The target was the Knr4/Smi1-like domain-containing protein from Tenacibaculum.

Target sequence: MELKYMQQLKDNPNLLVGVTLEGLGEDRILVLESKFNKGKKFPLSFREYLVLGGVKGGTGVVDNDFEELREDCEESLEYTGYKMDRPYFVFDRLDSQYSIFFLDEEKEDPDIYILDAFAKKEENWPLYRDVKYTFSKMINDAIYRRLNNIPL

Starting minibinder sequence: SLKEEYERLRKQKPYWYRVKKDIRQMPAMLGLTEEEAAEKIAEIDEIVARLKAQMEEVKAKMQ

Structure prediction before any mutation:
Amino acid sequence: MELKYMQQLKDNPNLLVGVTLEGLGEDRILVLESKFNKGKKFPLSFREYLVLGGVKGGTGVVDNDFEELREDCEESLEYTGYKMDRPYFVFDRLDSQYSIFFLDEEKEDPDIYILDAFAKKEENWPLYRDVKYTFSKMINDAIYRRLNNIPL
Amino acid sequence: SLKEEYERLRKQKPYWYRVKKDIRQMPAMLGLTEEEAAEKIAEIDEIVARLKAQMEEVKAKMQ
């Protein structure tokens, strides 16, 4: 497979001791695209990630139970009474924070946002905020940190 | 209060999600076989299901 974005991930298949890079099968990716993107392909950089490391990527910045991630995120929005105004995909979480990208940007390498309904409710922060980097930069920075023993 | 009880339950979920992610993504580093990892994940799913059910009960009383 010719890679445009995830070459560094392919080159570093053993970022964690005892863990080898393991990707999702095409059938599983198609199911996710059907559920979350109306059957359209995910942005290219994310699709490359899923093929290479969607089961086990070693980076620590992408989870892989995407249905559960979406359900949990929607639960927080329902409880707080907030709603997302754009189509989005959830790929990770930490506490009340959800890492997302938008599905309406027409970009191969989407911008990353943090969604946190409780930070908005309790601290009056924005519902979601631009973290000022793309999906591929996030992955490459995580690889760099793993290789240099820098906490994420 | 019911709000405080809901928040107490909600704040327990992130811990279990983090543990589940670690077990799923790096079982060998935790000293687990794939079978042991699957068993622990199933236990965590049960714990989270109970927390979610309790949260729904509390939410229903707030109405």
């Amino acid at each position: 497979m010719e890679l445009k974005y995830m070459q560094q991930l392919k080159d570093n298949p053993n970022l964690l001791v005892g863990v080898t890079l393991e990707g999702l099968g095409e059938d599983r990716i198609l199911v996710l695209e059907s559920k979350f993107n109306k059957g359209k392909k995910f942005p290219l950089s994310f699709r490359e990630y899923l093929v290479l490391g969607g089961v086990k990527g070693g980076t620590g910045v992408v989870d892989n139970d995407f249905e559960e991630l979406r359900e949990d995120c929607e639960e927080s929005l329902e409880y707080t009474g907030y709603k997302m105004d754009r189509p989005y995909f959830v790929f990770d979480r930490l506490d009340s924070q959800y890492s997302i990208f938008f599905l309406d940007e027409e970009k191969e390498d989407p911008d990353i946002y943090i969604l946190d309904a409780f930070a908005k409710k309790e601290e009056n922060w924005p519902l979601y905020r631009d973290v000022k980097y793309t999906f591929s930069k996030m992955i490459n920075d995580a690889i760099y940190r793993r290789l240099n023993n820098i906490p994420l | 209060s019911l709000k405080e009880e809901y928040e107490r339950l909600r704040k327990q979920k992130p811990y279990w999600y983090r543990v589940k992610k670690d077990i799923r993504q790096m079982p060998a580093m935790l000293g687990l076989t794939e079978e042991e990892a699957a068993e622990k994940i199933a236990e965590i799913d049960e714990i989270v299901a109970r927390l979610k059910a309790q949260m729904e009960e509390v939410k229903a009383k707030m109405q």

All structures and binding outcomes below were predicted by computation, and none was checked by experiment.

## Mutant 1

With tyrosine in place of the binder's Arg10, lysine in place of Arg24 and proline in place of Ala28, this mutant won on predicted affinity against the starting design. Tyr10 kept arginine's packing against target Phe118 and added a hydrogen bond to Tyr98. Lys24 held on to target Asp63 and Asn64 while also reaching Asp65, and Pro28 extended a loop contact from target Gly18 to Val19. Any of these might have helped. All were carried forward as the reference, the best design so far.

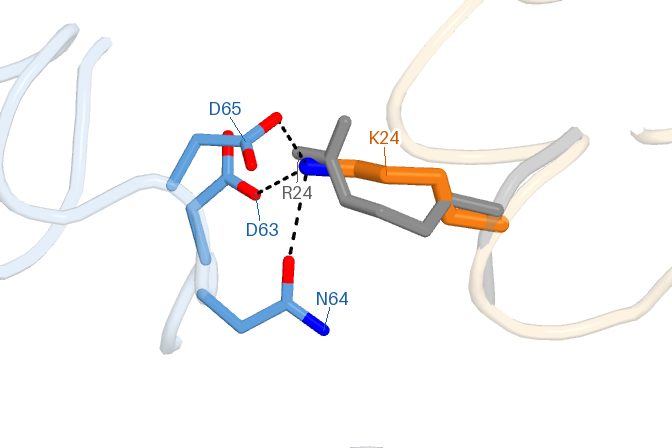
Lysine in place of Arg24 near target Asp63, Asn64 and Asp65, with the old side chain gray, the new one orange and target residues blue. Throughout, dashed lines are the polar contacts of just the one model drawn; a bond that most other predictions lack is treated as absent in the text.

## Mutant 2

In the binder's first helix, valine in place of Tyr6 and histidine in place of Lys20 sharply decreased predicted affinity. Tyr6 had rested against target Tyr79, and Lys20 had formed salt bridges with target Asp65 and Glu68. The mutant could not be placed reliably, perhaps because valine has less reach and histidine is mostly uncharged.

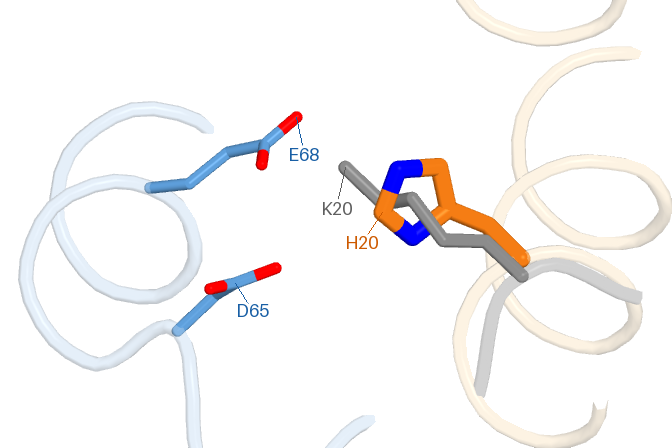
Histidine in place of Lys20, near target Asp65 and Glu68.

## Mutant 3

With lysine in place of Pro14, glutamate in place of Tyr17 and tyrosine in place of Glu34, modelled recognition of the target was much poorer. Lys14 added contacts with target Asp72 and Tyr98, but Tyr34 gave up a salt bridge to target Lys56. Glu17 paired with target Arg93, where tyrosine had packed, yet brought negative charge close to Glu68 and Asp72. Repulsion and the lost bridge may have outweighed the gains.

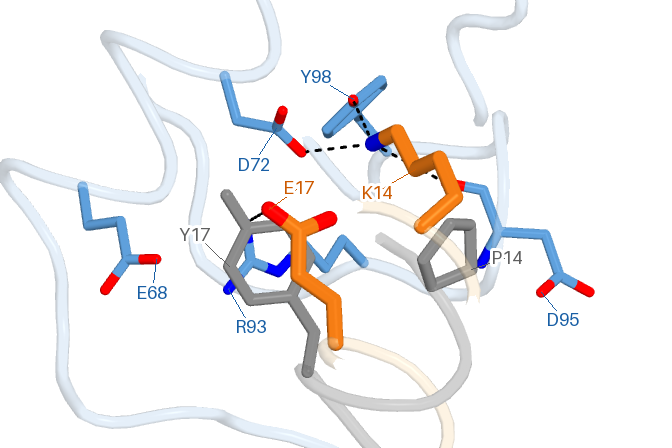
Glutamate in place of Tyr17 and lysine in place of Pro14, near target Glu68, Asp72, Arg93 and Asp95.

## Mutant 4

Carrying leucine in place of Glu7, tyrosine in place of Pro14 and glutamate in place of Tyr17, this mutant lost heavily to the reference on predicted affinity. The original residues had touched target Tyr79, Asp95 and Asp72, respectively, among others. No dependable complex emerged, though an acid at position 17 was again a plausible liability.

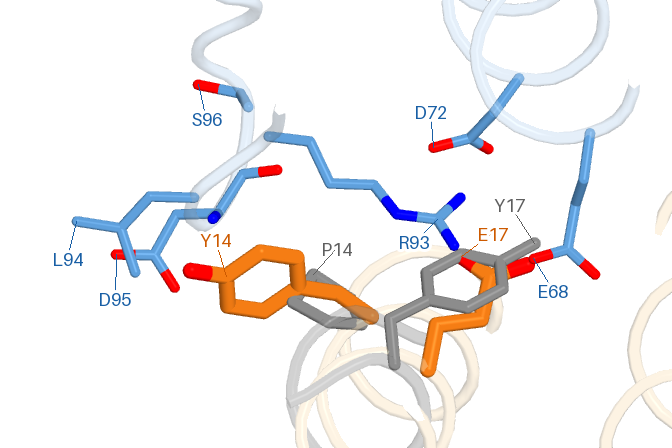
Glutamate in place of Tyr17 and tyrosine in place of Pro14, overlaid on the reference pose near target Asp72, Arg93 and Asp95.

## Mutant 5

Within the binder, glutamine in place of Glu7 and aspartate in place of Glu34 lowered computed affinity. Gln7 turned a like-charge encounter with target Glu122 into a hydrogen bond, but let go of Tyr79 and Lys121. On the second helix, Asp34 lost the salt bridge to target Lys56, possibly because it was too short.

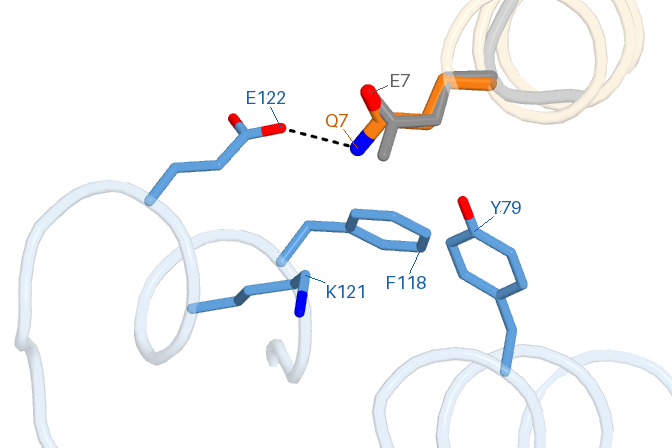
Glutamine in place of Glu7, near target Tyr79, Phe118, Lys121 and Glu122.

## Mutant 6

With serine in place of Lys13 and leucine in place of Lys52, predicted recognition was far poorer. Lys13 had paired with target Asp72 and Glu75, and Lys52 with target Glu71. The new binding arrangement was uncertain, but both substitutions removed positive charge facing an acidic target helix, a likely cost.

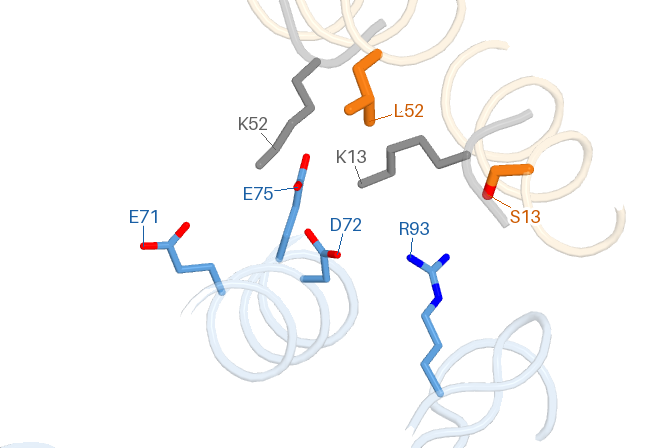
Serine in place of Lys13 and leucine in place of Lys52, near target Glu71, Asp72 and Glu75.

## Mutant 7

Against the reference, the mutant with lysine in place of Tyr17 and threonine in place of Lys21 fell far behind on predicted affinity. Tyr17 had lain against target Asp72 and Arg93, while Lys21 had bridged to target Asp92 and hydrogen-bonded to the Gly60 backbone. Short, neutral threonine probably could not do the same, although no trustworthy structure was available to show it.

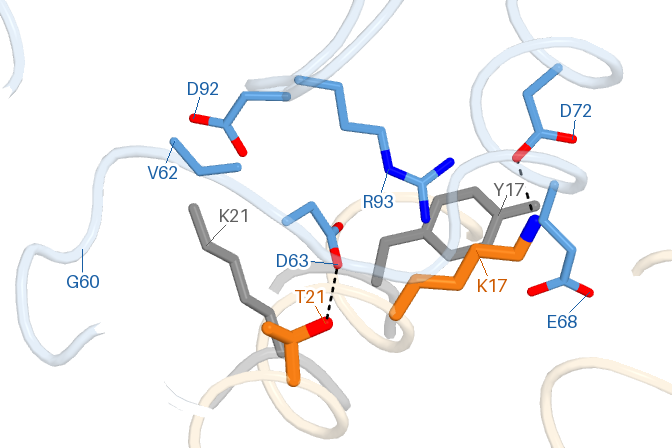
Lysine in place of Tyr17 and threonine in place of Lys21, near target Gly60, Asp72, Asp92 and Arg93.

## Mutant 8

Glutamine in place of Glu7, glutamate in place of Pro14 and tyrosine in place of Lys21 decreased the binder's expected affinity. Gln7 contacted only target Glu122, and Glu14 exchanged packing on target Asp95 for a spot near the like-charged Asp72. Tyr21 settled against target Gly60 and Asp63 without lysine's salt bridge to Asp92. Poorer charge matching was a reasonable explanation.

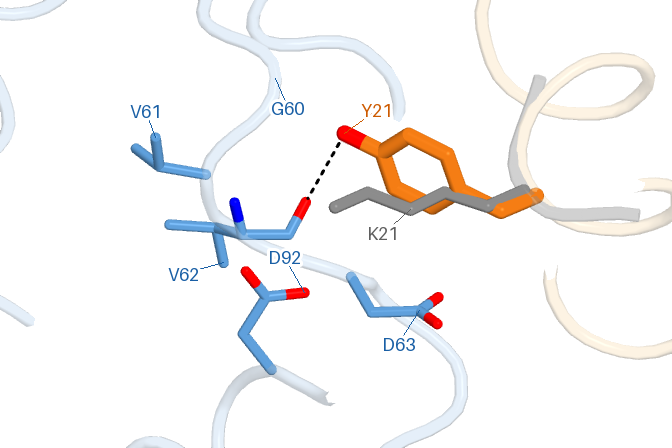
Tyrosine in place of Lys21, near target Gly60, Val62, Asp63 and Asp92.

## Mutant 9

With aspartate in place of Glu7, arginine in place of Lys24 and phenylalanine in place of Met29, modelled recognition was poorer. Asp7 retained only the hydrogen bond to target Tyr79, and Arg24 kept target Asp63 and Asn64 but missed Asp65. In the binder's loop, Phe29 found no stable partner where methionine had touched target Leu16. Each substitution preserved charge or hydrophobicity, yet each shed contacts.

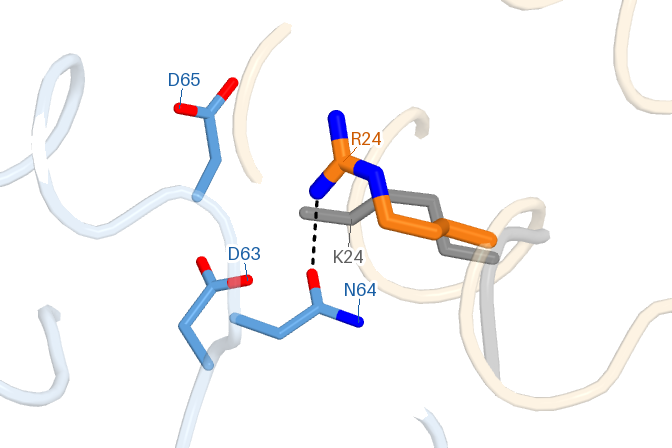
Arginine in place of Lys24, near target Asp63, Asn64 and Asp65.

## Mutant 10

The mutant with leucine in place of Glu7 and alanine in place of Lys24 lost to the reference on computed affinity. Leu7 still leaned on target Tyr79 and Phe118, without glutamate's hydrogen bond or salt bridge. Ala24 merely grazed the target where lysine had paired with Asp63 and Asp65. Packing apparently did not make up for the missing polar interactions.

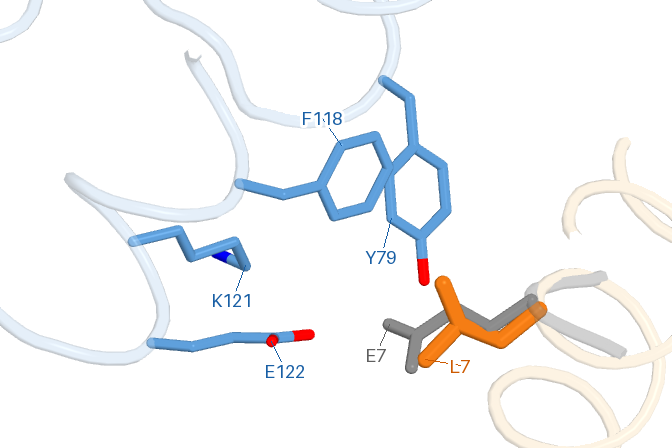
Leucine in place of Glu7, near target Tyr79, Phe118, Lys121 and Glu122.

## Mutant 11

Within the binder, lysine in place of Pro14 and glutamine in place of Arg18 increased predicted affinity. Proline had simply rested on target Asp95. Lys14 kept that contact and added a salt bridge to target Asp72 and hydrogen bonds to Tyr98 and the Asp95 backbone, despite the positive Arg93 nearby. Position 18 hardly met the target before or after, so lysine seemed the likelier contributor, though it was never tested alone. The same lysine contacts had appeared in mutant 3, suggesting that its companions caused that loss. Lys14 and Gln18 both joined the reference.

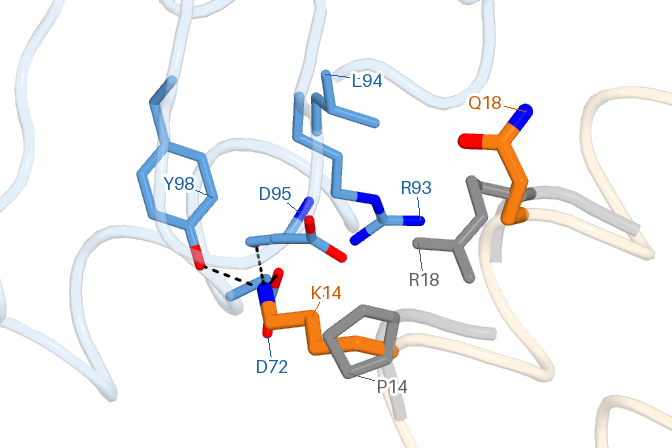
Lysine in place of Pro14 and glutamine in place of Arg18, near target Asp72, Arg93, Leu94, Asp95 and Tyr98.

## Mutant 12

With leucine in place of Lys14 and lysine in place of Tyr17, predicted recognition was poorer than in the new reference. Leu14 lay against target Asp72 and Arg93, but lacked lysine's salt bridge and its hydrogen bonds to Asp95 and Tyr98. Lys17 gained bridges to target Glu68 and Asp72, while the binder's Lys20 lost its own to Glu68. The relocated charge may partly have competed for a partner already taken.

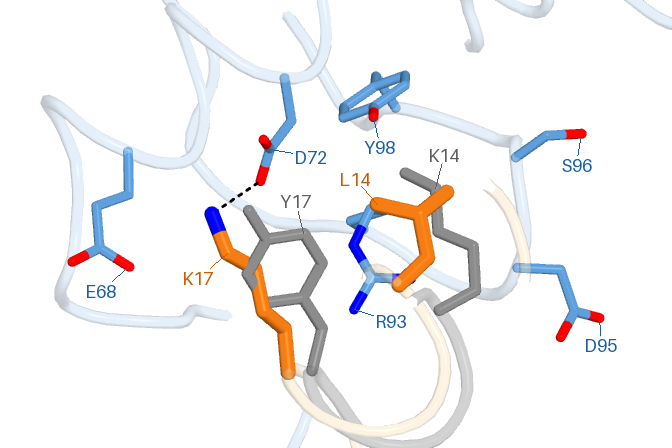
Leucine in place of Lys14 and lysine in place of Tyr17, near target Glu68, Asp72, Arg93 and Asp95.

## Mutant 13

Against the reference, the mutant with isoleucine in place of Glu7 and glutamine in place of Met62 roughly tied on predicted affinity. Ile7 removed a negative charge near target Glu122 and touched Phe118. Gln62, near the binder's end, kept methionine's packing against target Tyr79 and added a hydrogen bond. These contacts did not explain the lack of gain, and neither substitution was kept.

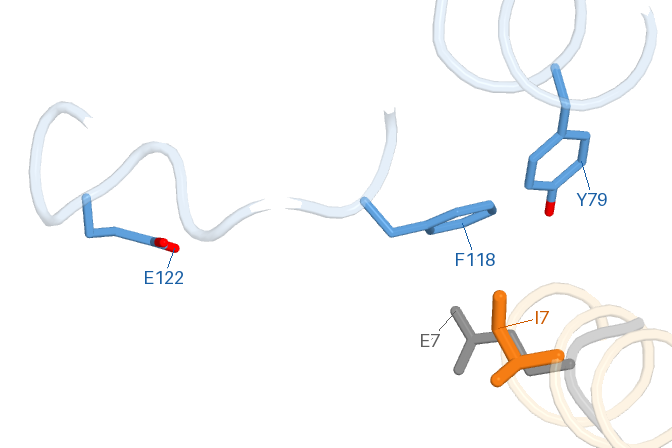
Isoleucine in place of Glu7, near target Tyr79, Phe118 and Glu122.

## Mutant 14

Tryptophan in place of Tyr10, alanine in place of Lys21 and glutamate in place of Lys24 greatly reduced the binder's computed affinity. Tyr10 had sat against target Ser96 and Phe118, and the lysines had paired with target Asp92 and Asp63. The new geometry was unresolved. Removing one charge and reversing another probably hurt, while tryptophan's effect could not be separated.

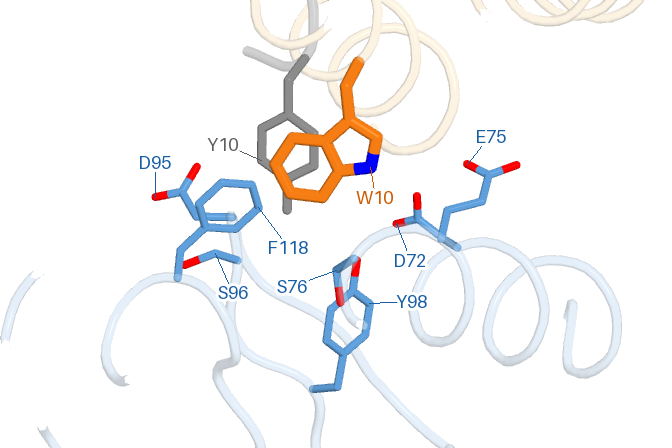
Tryptophan in place of Tyr10, near target Ser96, Tyr98 and Phe118.

## Mutant 15

With serine in place of Lys20 and asparagine in place of Lys21, modelled recognition was much weaker. The lysines had formed salt bridges with target Asp65, Glu68 and Asp92, and no convincing bound structure was found without them. Short, neutral polar groups appeared to be poor stand-ins for long, charged ones.

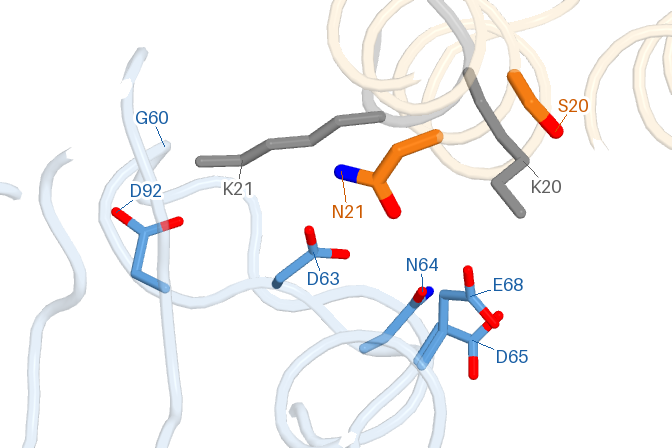
Serine in place of Lys20 and asparagine in place of Lys21, near target Asp65, Glu68 and Asp92.

## Mutant 16

Bearing arginine in place of Lys14 and valine in place of Pro28, this mutant trailed the reference by a wide margin in predicted affinity. Arg14 kept the positive charge but, of lysine's contacts, only the packing against target Asp95. Val28 touched target Gly18 but not Val19, and the binder's Met29 came away from target Leu16. Arginine's broader tip, a loop loosened by losing proline, or both could have been responsible.

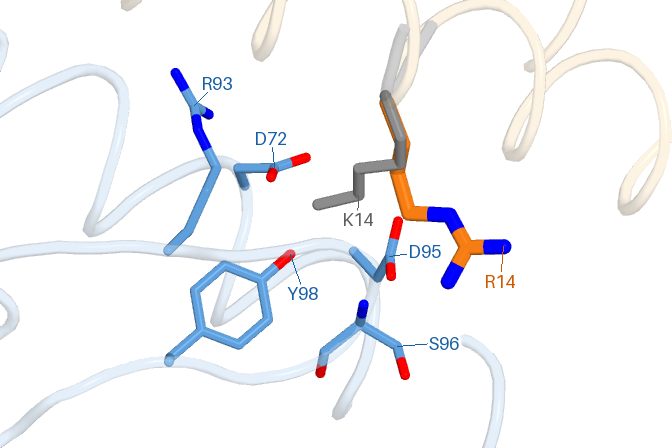
Arginine in place of Lys14, near target Asp72, Asp95 and Tyr98.

## Mutant 17

Within the binder, tyrosine in place of Lys21 and leucine in place of Lys59 decreased expected affinity. Tyr21 preserved the contacts with target Gly60 and Asp63 but not the salt bridge to Asp92. Leu59 traded a bridge to target Glu78 for packing against Tyr79. The lost charge pairing was again the probable cost.

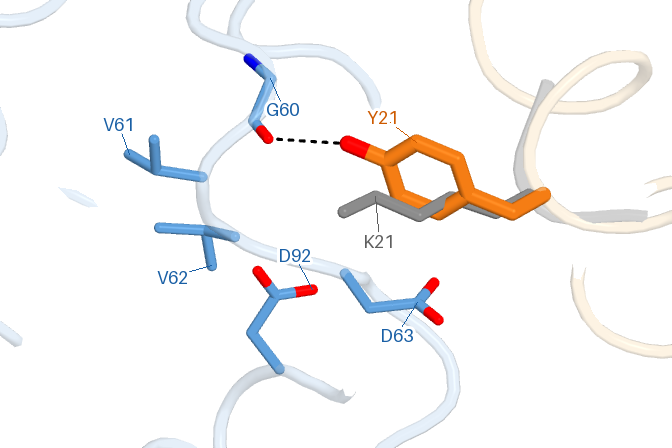
Tyrosine in place of Lys21, near target Gly60, Asp63 and Asp92.

## What the predictions favored

The best design overall was mutant 11, predicted to bind far better than the start. It carried Tyr10, Lys14, Gln18, Lys24 and Pro28.

Final sequence: SLKEEYERLYKQKKYWYQVKKDIKQMPPMLGLTEEEAAEKIAEIDEIVARLKAQMEEVKAKMQ

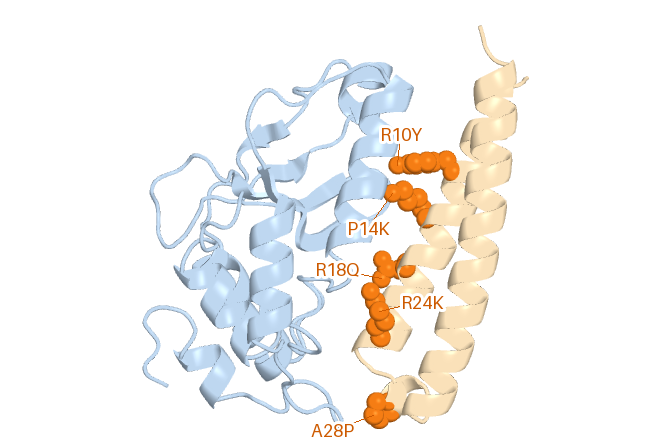
The final complex, with the target pale blue, the binder pale orange and side chains that differ from the start as orange spheres.

Because substitutions always came in groups, preferences at single positions remained inferences. Above all, the predictions favored lysines facing the target's acidic surface. On the binder's first helix, Lys13 and Lys14 met target Asp72, Lys20 met Asp65 and Glu68, Lys21 met Asp92, and Lys24 met Asp63. From the second helix, Lys52 and Lys59 reached target Glu71 and Glu78, while Glu34 answered the target's positive Lys56.

Around these charges, the favored binder packed tyrosines at positions 6, 10 and 17 against the target, and laid Pro28 and Met29 on the target loop holding Leu16, Gly18 and Val19. The predictions argued against acids at binder positions 14, 17 and 24, against neutral replacements for the interface lysines, and against assuming that a similar side chain, such as arginine for lysine or aspartate for glutamate, would keep the same contacts.